# Tuning a nanobody against an Aspergillus BTB domain-containing protein

Our target is a BTB domain-containing protein from Aspergillus.

Target sequence: MLDYLYRGDYDEHELATEAQRYQDQGPALPKYANAMMHVTANKYAIRGLKDLTEKRLVSNLIHEWNDTNFIQLIQYVYGPRTPANSTLQTIVAQFAARHVSTLREFQSFHEVLKRFPDFMYVFSSEMMERVIQLEKEAL

Starting nanobody, numbered sequentially: QVQLVESGGGLVQPRGSLRLSCAASGFTISYAIVSWYRQAPGKEREMVSTILPGDIYKNYSDSVKGRFTISRDNAKNTVYLHMNSLKPEDTAVYYCNADTPRGNPWGQGTQVTVSS

Backbone model:
């Protein structure tokens, strides 16, 4: 966050590395760092930082998809540090619906569905919308 | 087979406006992630704007924010890029791309030329 306040930017990889040391987890991932910065920006009402993190997260999800990393992201985004009904939660649920065919193969995804009822609700709503659209195409 | 066709490019004076169209066939545009890219001569292709299904999220590159608007018309199965306050640096071939369950088609591109 300090880098953004001084230069209007931040380094995803440096922030992810710093977050890893803080949380004692595996290799740092840019999309996890972007989600953490989005929560911080929203908490402190830093509009420019919030917009930057959303853009970078969406780009990572489109271009650098990884199922197991994404499942970890769901747990953070729907965890206690993320405000309910945030744009980030809706984006994550929509990408989960788009990748359900591979995500469903992971036991950890099924555990997330059981443990995070707010995620399950938004994810189900997105899945229903996709089914409706696919049915219209078949007609 | 899924296809995208861009149209609406042309020659325009600085500060002018254009509307590019990205018409989809073989799939429903409303649940696709659709992005506009552009490539100027001798440069790498760059993202211009992205729209998520249900219009829940739209973004723009810094170079076009405030001047360009992305929109979706589900009845016409088309995504638009409304370009205002055009500059010579906006001169490029503009491409649309969709991310769908049935594939990730690209259009063939439409030329936008802003005279200097």
């Amino acid at each position: 966050m300090l880098d953004y306040l001084y230069r209007g930017d931040y380094d995803e990889h440096e922030l992810a590395t710093e977050a890893q040391r803080y949380q004692d987890q595996g290799p740092a991932l840019p999309k996890y760092a972007n989600a953490m910065m989005h929560v911080t920006a929203n908490k402190y009402a830093i509009r420019g930082l919030k917009d930057l993190t959303e853009k970078r997260l969406v780009s990572n999800l489109i271009h650098e998809w990884n199922d197991t990393n994404f499942i970890q992201l769901i747990q953070y985004v729907y965890g206690p540090r993320t405000p309910a009904n945030s744009t980030l939660q809706t984006i994550v649920a929509q990408f989960a619906a788009r990748h359900v065919s591979t995500l469903r193969e992971f036991q950890s995804f099924h555990e997330v569905l059981k443990r995070f009822p707010d995620f399950m609700y938004v994810f189900s709503s997105e899945m229903m919308e996709r089914v409706i659209q696919l049915e219209k195409e078949a007609l | 087979q899924v296809q995208l066709v861009e149209s609406g490019g042309g020659l325009v004076q600085p500060r002018g406006s254009l509307r590019l169209s990205c018409a989809a066939s073989g799939f429903t545009i409303s649940y696709a992630i659709v992005s506009w890219y552009r490539q100027a001569p001798g440069k790498e292709r760059e993202m211009v704007s992205t729209i998520l299904p249900g219009d829940i999220y739209k973004n723009y590159s810094d170079s076009v924010k405030g001047r360009f608007t992305i929109s979706r018309d589900n009845a016409k199965n088309t995504v638009y890029l409304h370009m205002n306050s055009l500059k010579p640096e906006d001169t490029a071939v503009y491409y649309c791309n969709a991310d769908t369950p049935r594939g990730n088609p690209w259009g063939q591109g439409t030329q936008v030329t802003v005279s200097s």

Every structure and binding outcome we discuss is a computational prediction rather than a measurement.

## I33F

We begin in the binder's CDR1, where Ile33 rests against the target's Ile62, Phe95 and Arg98. With I33F in place, the binder is predicted to underperform the starting sequence, which remains our working design. The ring keeps the target's Phe95 and Arg98 but trades Ile62 for Gln94, perhaps because it needs more room.

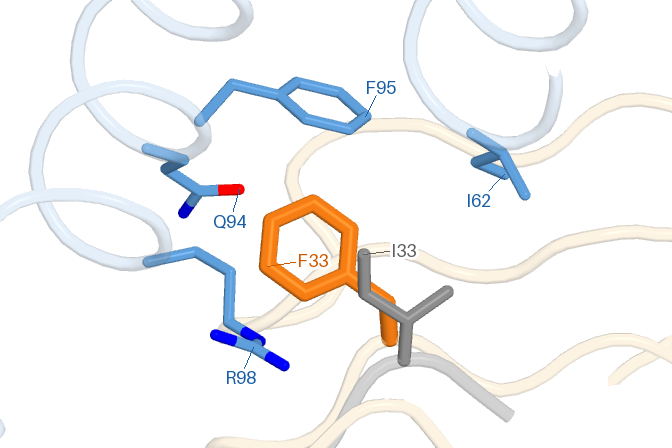
I33F, with the old side chain gray, the new one orange, and target residues Ile62, Gln94, Phe95 and Arg98 blue. In every panel, a dashed line is a polar contact in that particular model; the description keeps to bonds found in a majority of the models.

## I33K

Now the same isoleucine becomes lysine. In the I33K variant, the predicted interaction is greatly weakened. No reliable binding arrangement emerges, plausibly because a charge is costly to bury beside the target's Phe95 and positive Arg98.

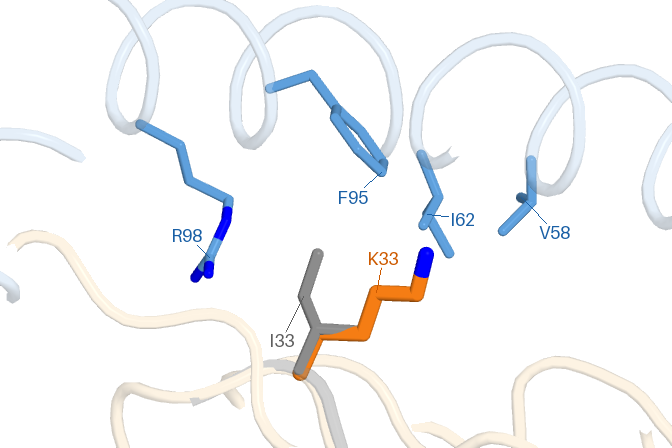
I33K, overlaid on the earlier pose, with target residues Val58, Ile62, Phe95 and Arg98.

## S30N

In the same loop, Ser30 hydrogen-bonds to the target's Gln133. As far as predicted binding goes, S30N is roughly neutral, so serine stays. Asn30 finds no lasting partner, while the binder's Leu52 picks up the target's Phe95. That hydrogen bond seems dispensable.

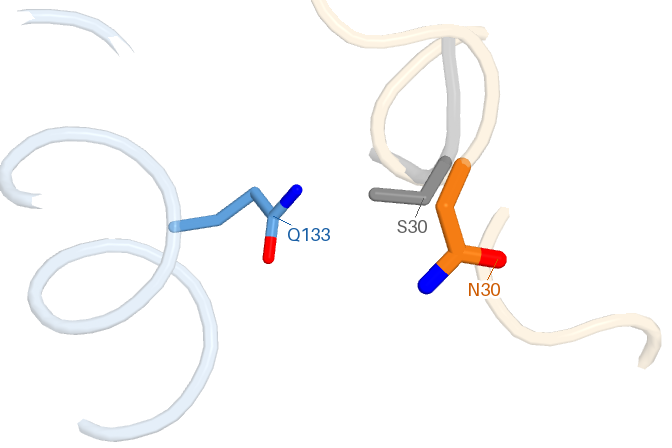
S30N beside the target's Gln133.

## I33Y

Back at the binder's Ile33, tyrosine takes the place against the target's Ile62, Phe95 and Arg98. In the I33Y variant, the binder's computed hold is far weaker. The complex becomes too uncertain to read, but all three substitutions suggest a preference for a compact, nonpolar side chain.

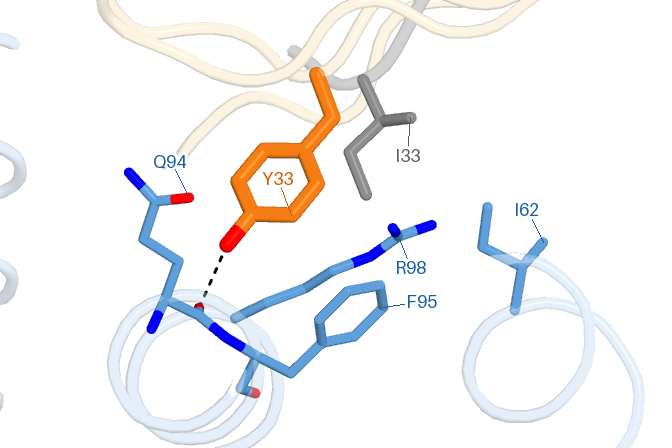
I33Y with target residues Ile62, Gln94, Phe95 and Arg98.

## L52I

Over in CDR2, Leu52 leans on the target's Ile91. Once L52I is introduced, the nanobody is expected to become a much weaker binder. It has no dependable placement on the target. These side chains are isomers, so shape is the likely issue: isoleucine branches closer to the backbone.

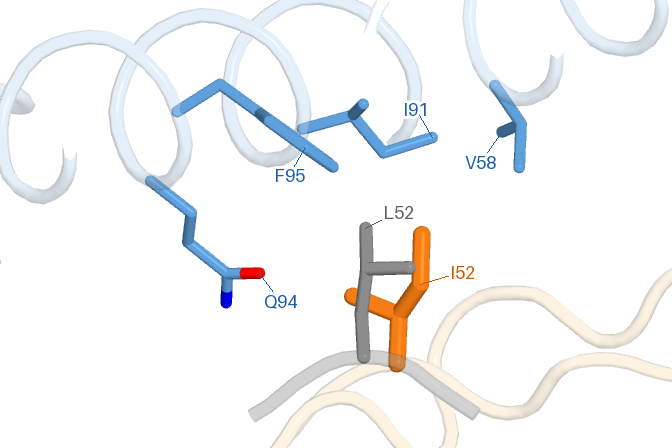
L52I with target residues Val58, Ile91, Gln94 and Phe95.

## P101D

In CDR3, Pro101 only grazes the target's Arg130. With P101D in place, the binder is predicted to outbind the working design, and we carry the mutation forward. Asp101 forms a salt bridge with that arginine, which probably turns a marginal contact into a useful attraction.

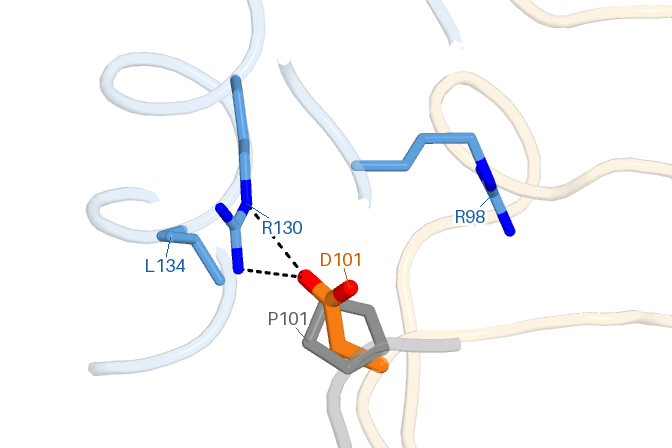
P101D with target residues Arg98, Arg130 and Leu134.

## Y57D and D99G

The binder's Tyr57, in CDR2, lies against the target's Glu54, Val58 and Ile91 and hydrogen-bonds to its Lys55 backbone. Asp99, in CDR3, holds the target's Arg98 through a salt bridge and a backbone hydrogen bond. In the Y57D and D99G variant, the modelled interaction is severely weakened. No trustworthy pose remains. Removing an aromatic surface or a charge pair could each hurt, and we cannot separate them.

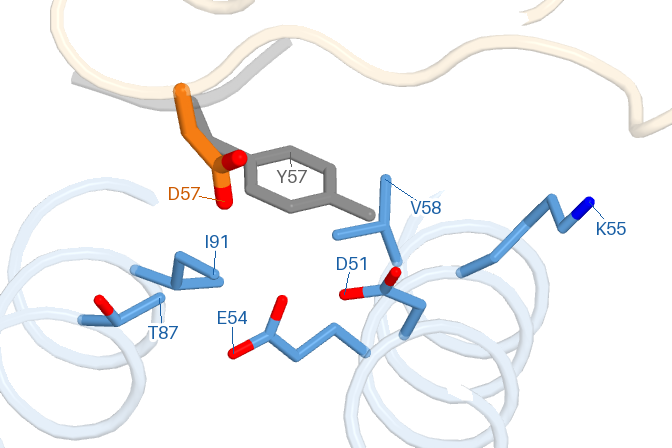
Y57D, overlaid on the earlier pose, with target residues including Glu54, Lys55, Val58 and Ile91.

## G54R

Gly54, in CDR2, has no consistent partner on the target. As far as predicted binding goes, G54R is beneficial, and it joins the working design. Arg54 makes a salt bridge with the target's Glu126 and lies against Glu129. A long, positive side chain apparently reaches an acidic patch that glycine leaves unused.

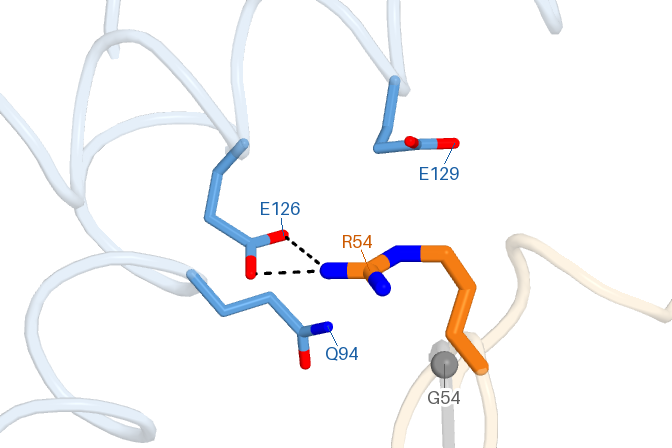
G54R with target residues Gln94, Glu126 and Glu129.

## R54P and Y57K

This design changes both that arginine, paired with the target's Glu126, and the binder's Tyr57, lying across the target's Glu54, Val58 and Ile91. In the R54P and Y57K variant, the predicted hold is much weaker. The binder sits differently, with Pro54 against the target's Thr90 and Ile91, and Lys57 salt-bridged to the target's Asp51. These contacts seem poor compensation, though neither mutation can be blamed alone.

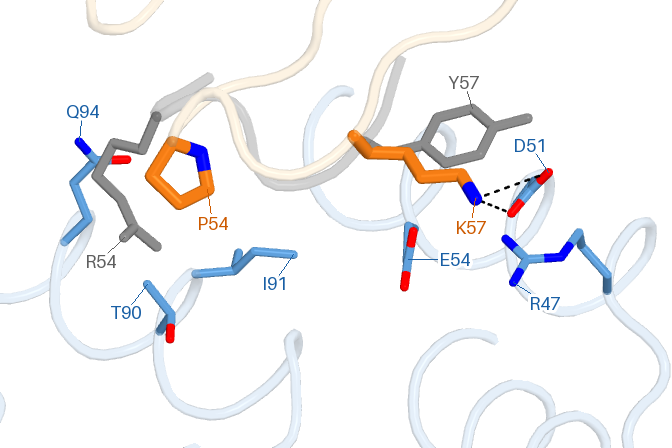
R54P and Y57K, with the old binder overlaid on the new pose, near target residues including Asp51, Thr90 and Ile91.

## D99M and T100R

In CDR3, Asp99 has its salt bridge and backbone hydrogen bond to the target's Arg98, which the binder's Thr100 merely brushes. Once D99M and T100R are introduced, the nanobody is predicted to bind more tightly, and both enter the working design.

Met99 nestles against the target's Ile62, Phe95 and Arg98. Arg100 makes a salt bridge to the target's Glu137 and a backbone hydrogen bond to Arg130. Other contacts shift: the binder's Tyr31 gains a hydrogen bond to the target's Ala97 backbone, and Ile33 trades the target's Ile62 for Gln94. Hydrophobic packing, the new charge pair or both may explain the gain.

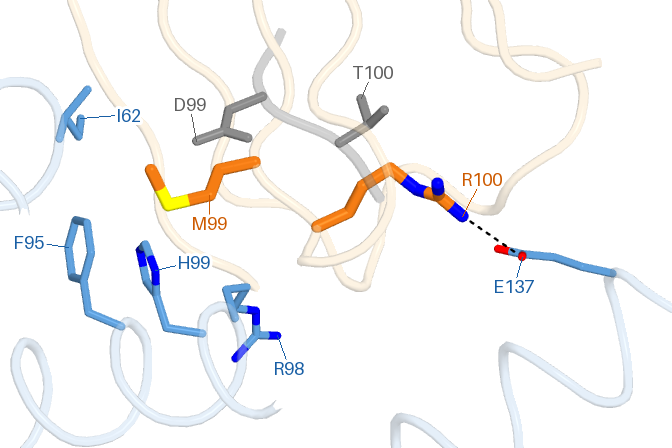
D99M and T100R with target residues Ile62, Phe95, Arg98, His99 and Glu137.

## Y31R

Besides that bond to the target's Ala97, Tyr31 in CDR1 presses against the target's Arg98, Glu129, Arg130 and Gln133. With Y31R in place, the binder is predicted to fall far short of the working design. Arg31 gains a salt bridge to the target's Glu126, but also sits near its positive Arg98. Repulsion and the missing ring probably outweigh the new attraction.

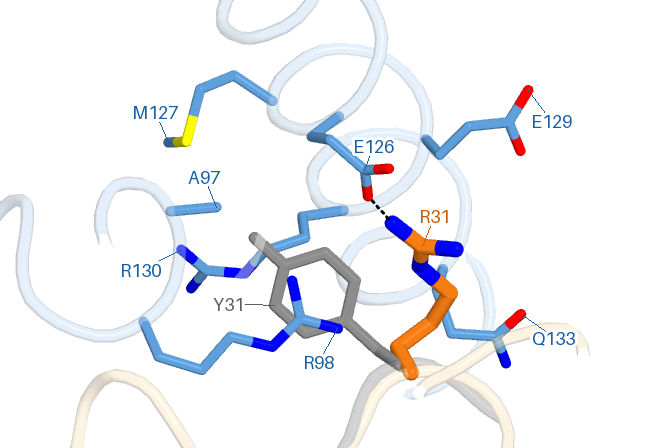
Y31R with target residues including Ala97, Arg98, Glu126 and Glu129.

## L52K

The binder's Leu52 now touches the target's Ile91 and Gln94. In the L52K variant, the computed interaction is sharply weakened. We get no credible pose to inspect. Taken with L52I, this suggests that the site needs both leucine's shape and its nonpolar character.

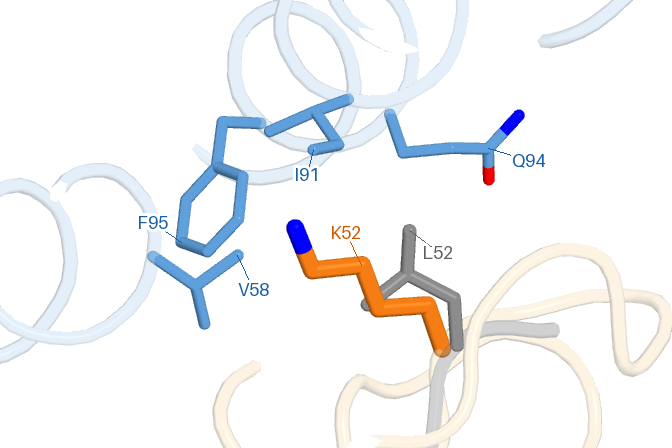
L52K, overlaid on the earlier pose, with target residues Val58, Ile91, Gln94 and Phe95.

## P53Y and R100K

Pro53, in CDR2, skims the target's Gln94 and Arg98, while Arg100, in CDR3, bonds to the target's Arg130 and Glu137. For predicted binding, P53Y with R100K is highly detrimental. Tyr53 engages the target's Gln94 and Glu126, but Lys100 keeps neither of arginine's bonds, and CDR1 loses contacts. Lysine's shorter reach or the loss of proline's rigidity could be responsible.

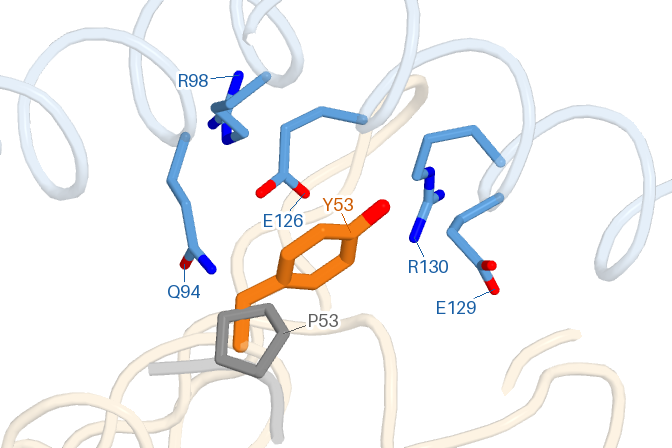
P53Y with target residues including Gln94, Arg98 and Glu126.

## G26R

Gly26, in CDR1, is just within reach of the target's Glu137. In the G26R variant, the modelled hold is essentially unchanged, so glycine stays. Arginine makes the same faint contact. A nearby opposite charge, we see, does not guarantee a salt bridge.

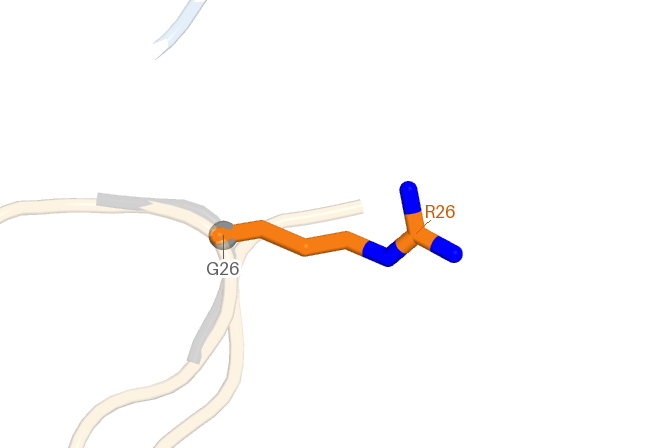
G26R, with no target residue close enough to be drawn.

## F27N

Next door, the binder's Phe27 rests on the target's Glu137. Once F27N is introduced, the nanobody is expected to become a weaker binder. Asn27 keeps that contact, but the binder's Tyr31 and Arg100 lose hydrogen bonds to the target's Ala97 and Arg130, respectively. The ring may help hold these loops in position.

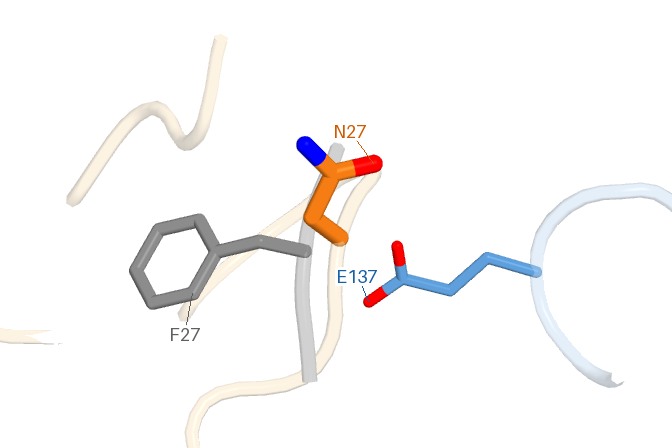
F27N beside the target's Glu137.

## D101K

In the working design, Asp101 has changed partners: it now sits against the target's Arg98, His99 and Ser101, hydrogen-bonding to the Val100 and Ser101 backbone and the Ser101 side chain. With D101K in place, the binder is predicted to underperform by a wide margin. Lys101 only skirts the target's Arg98 and Arg130. It cannot accept hydrogen bonds as aspartate does, and those arginines probably repel it.

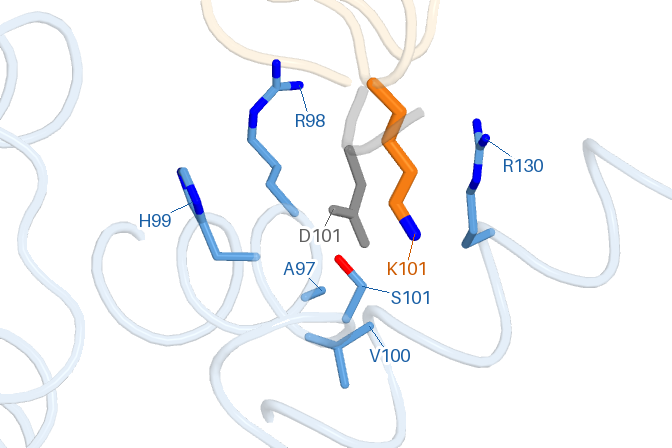
D101K with target residues including Arg98, His99, Val100, Ser101 and Arg130.

## T50R and D101E

Thr50, in CDR2, touches the target's Val58, and the binder's Asp101 has the network we just saw. In the T50R and D101E variant, the predicted interaction is weakened. Arg50 meets the target's Ile62, Glu101 exchanges the network for a salt bridge to the target's Arg130, and the binder's Tyr31 loses hydrogen bonds. Glutamate may be too long, or arginine too bulky; this design cannot tell us which.

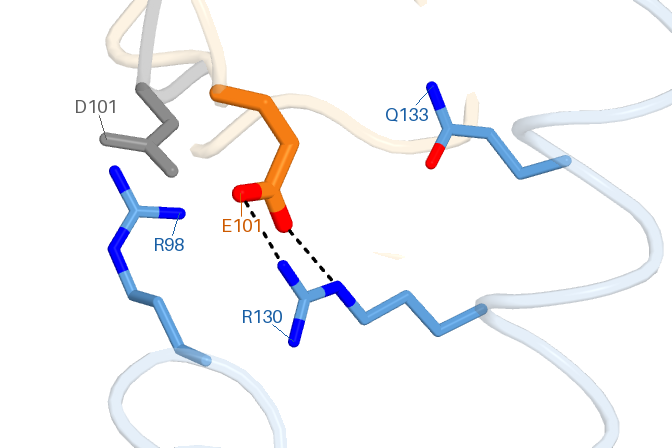
D101E, with the old binder overlaid on the new pose, near target residues Arg98, Arg130 and Gln133.

## G54R, D99M, T100R and P101D together

Our best design carries these four mutations and is predicted to bind far better than the start, with a confidently modelled interface.

Final sequence: QVQLVESGGGLVQPRGSLRLSCAASGFTISYAIVSWYRQAPGKEREMVSTILPRDIYKNYSDSVKGRFTISRDNAKNTVYLHMNSLKPEDTAVYYCNAMRDRGNPWGQGTQVTVSS

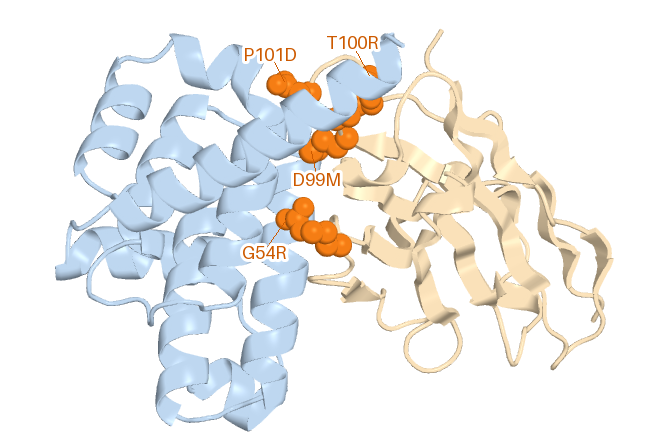
The final complex, with the target pale blue, the binder pale orange, and the side chains from G54R, D99M, T100R and P101D as orange spheres.

So what does this target want? The predictions favor a well-fitted nonpolar center, with the binder's Ile33, Leu52 and Met99 covering the target's Ile62, Ile91 and Phe95. They also favor keeping the binder's aromatic Phe27 and Tyr31, and probably Tyr57, which is only ever changed alongside another residue.

Around that center, they favor binder arginines at 54 and 100, facing the target's Glu126 and Glu137, although Arg100 shares its credit with Met99. At binder position 101, they favor a short, acidic side chain that can hydrogen-bond to the target's backbone.

They argue against rings or lysine at binder position 33, isoleucine or lysine at 52, and positive charge at 31 or 101, near the target's Arg98. In these predictions, a new salt bridge pays off most reliably where the old residue was barely engaged.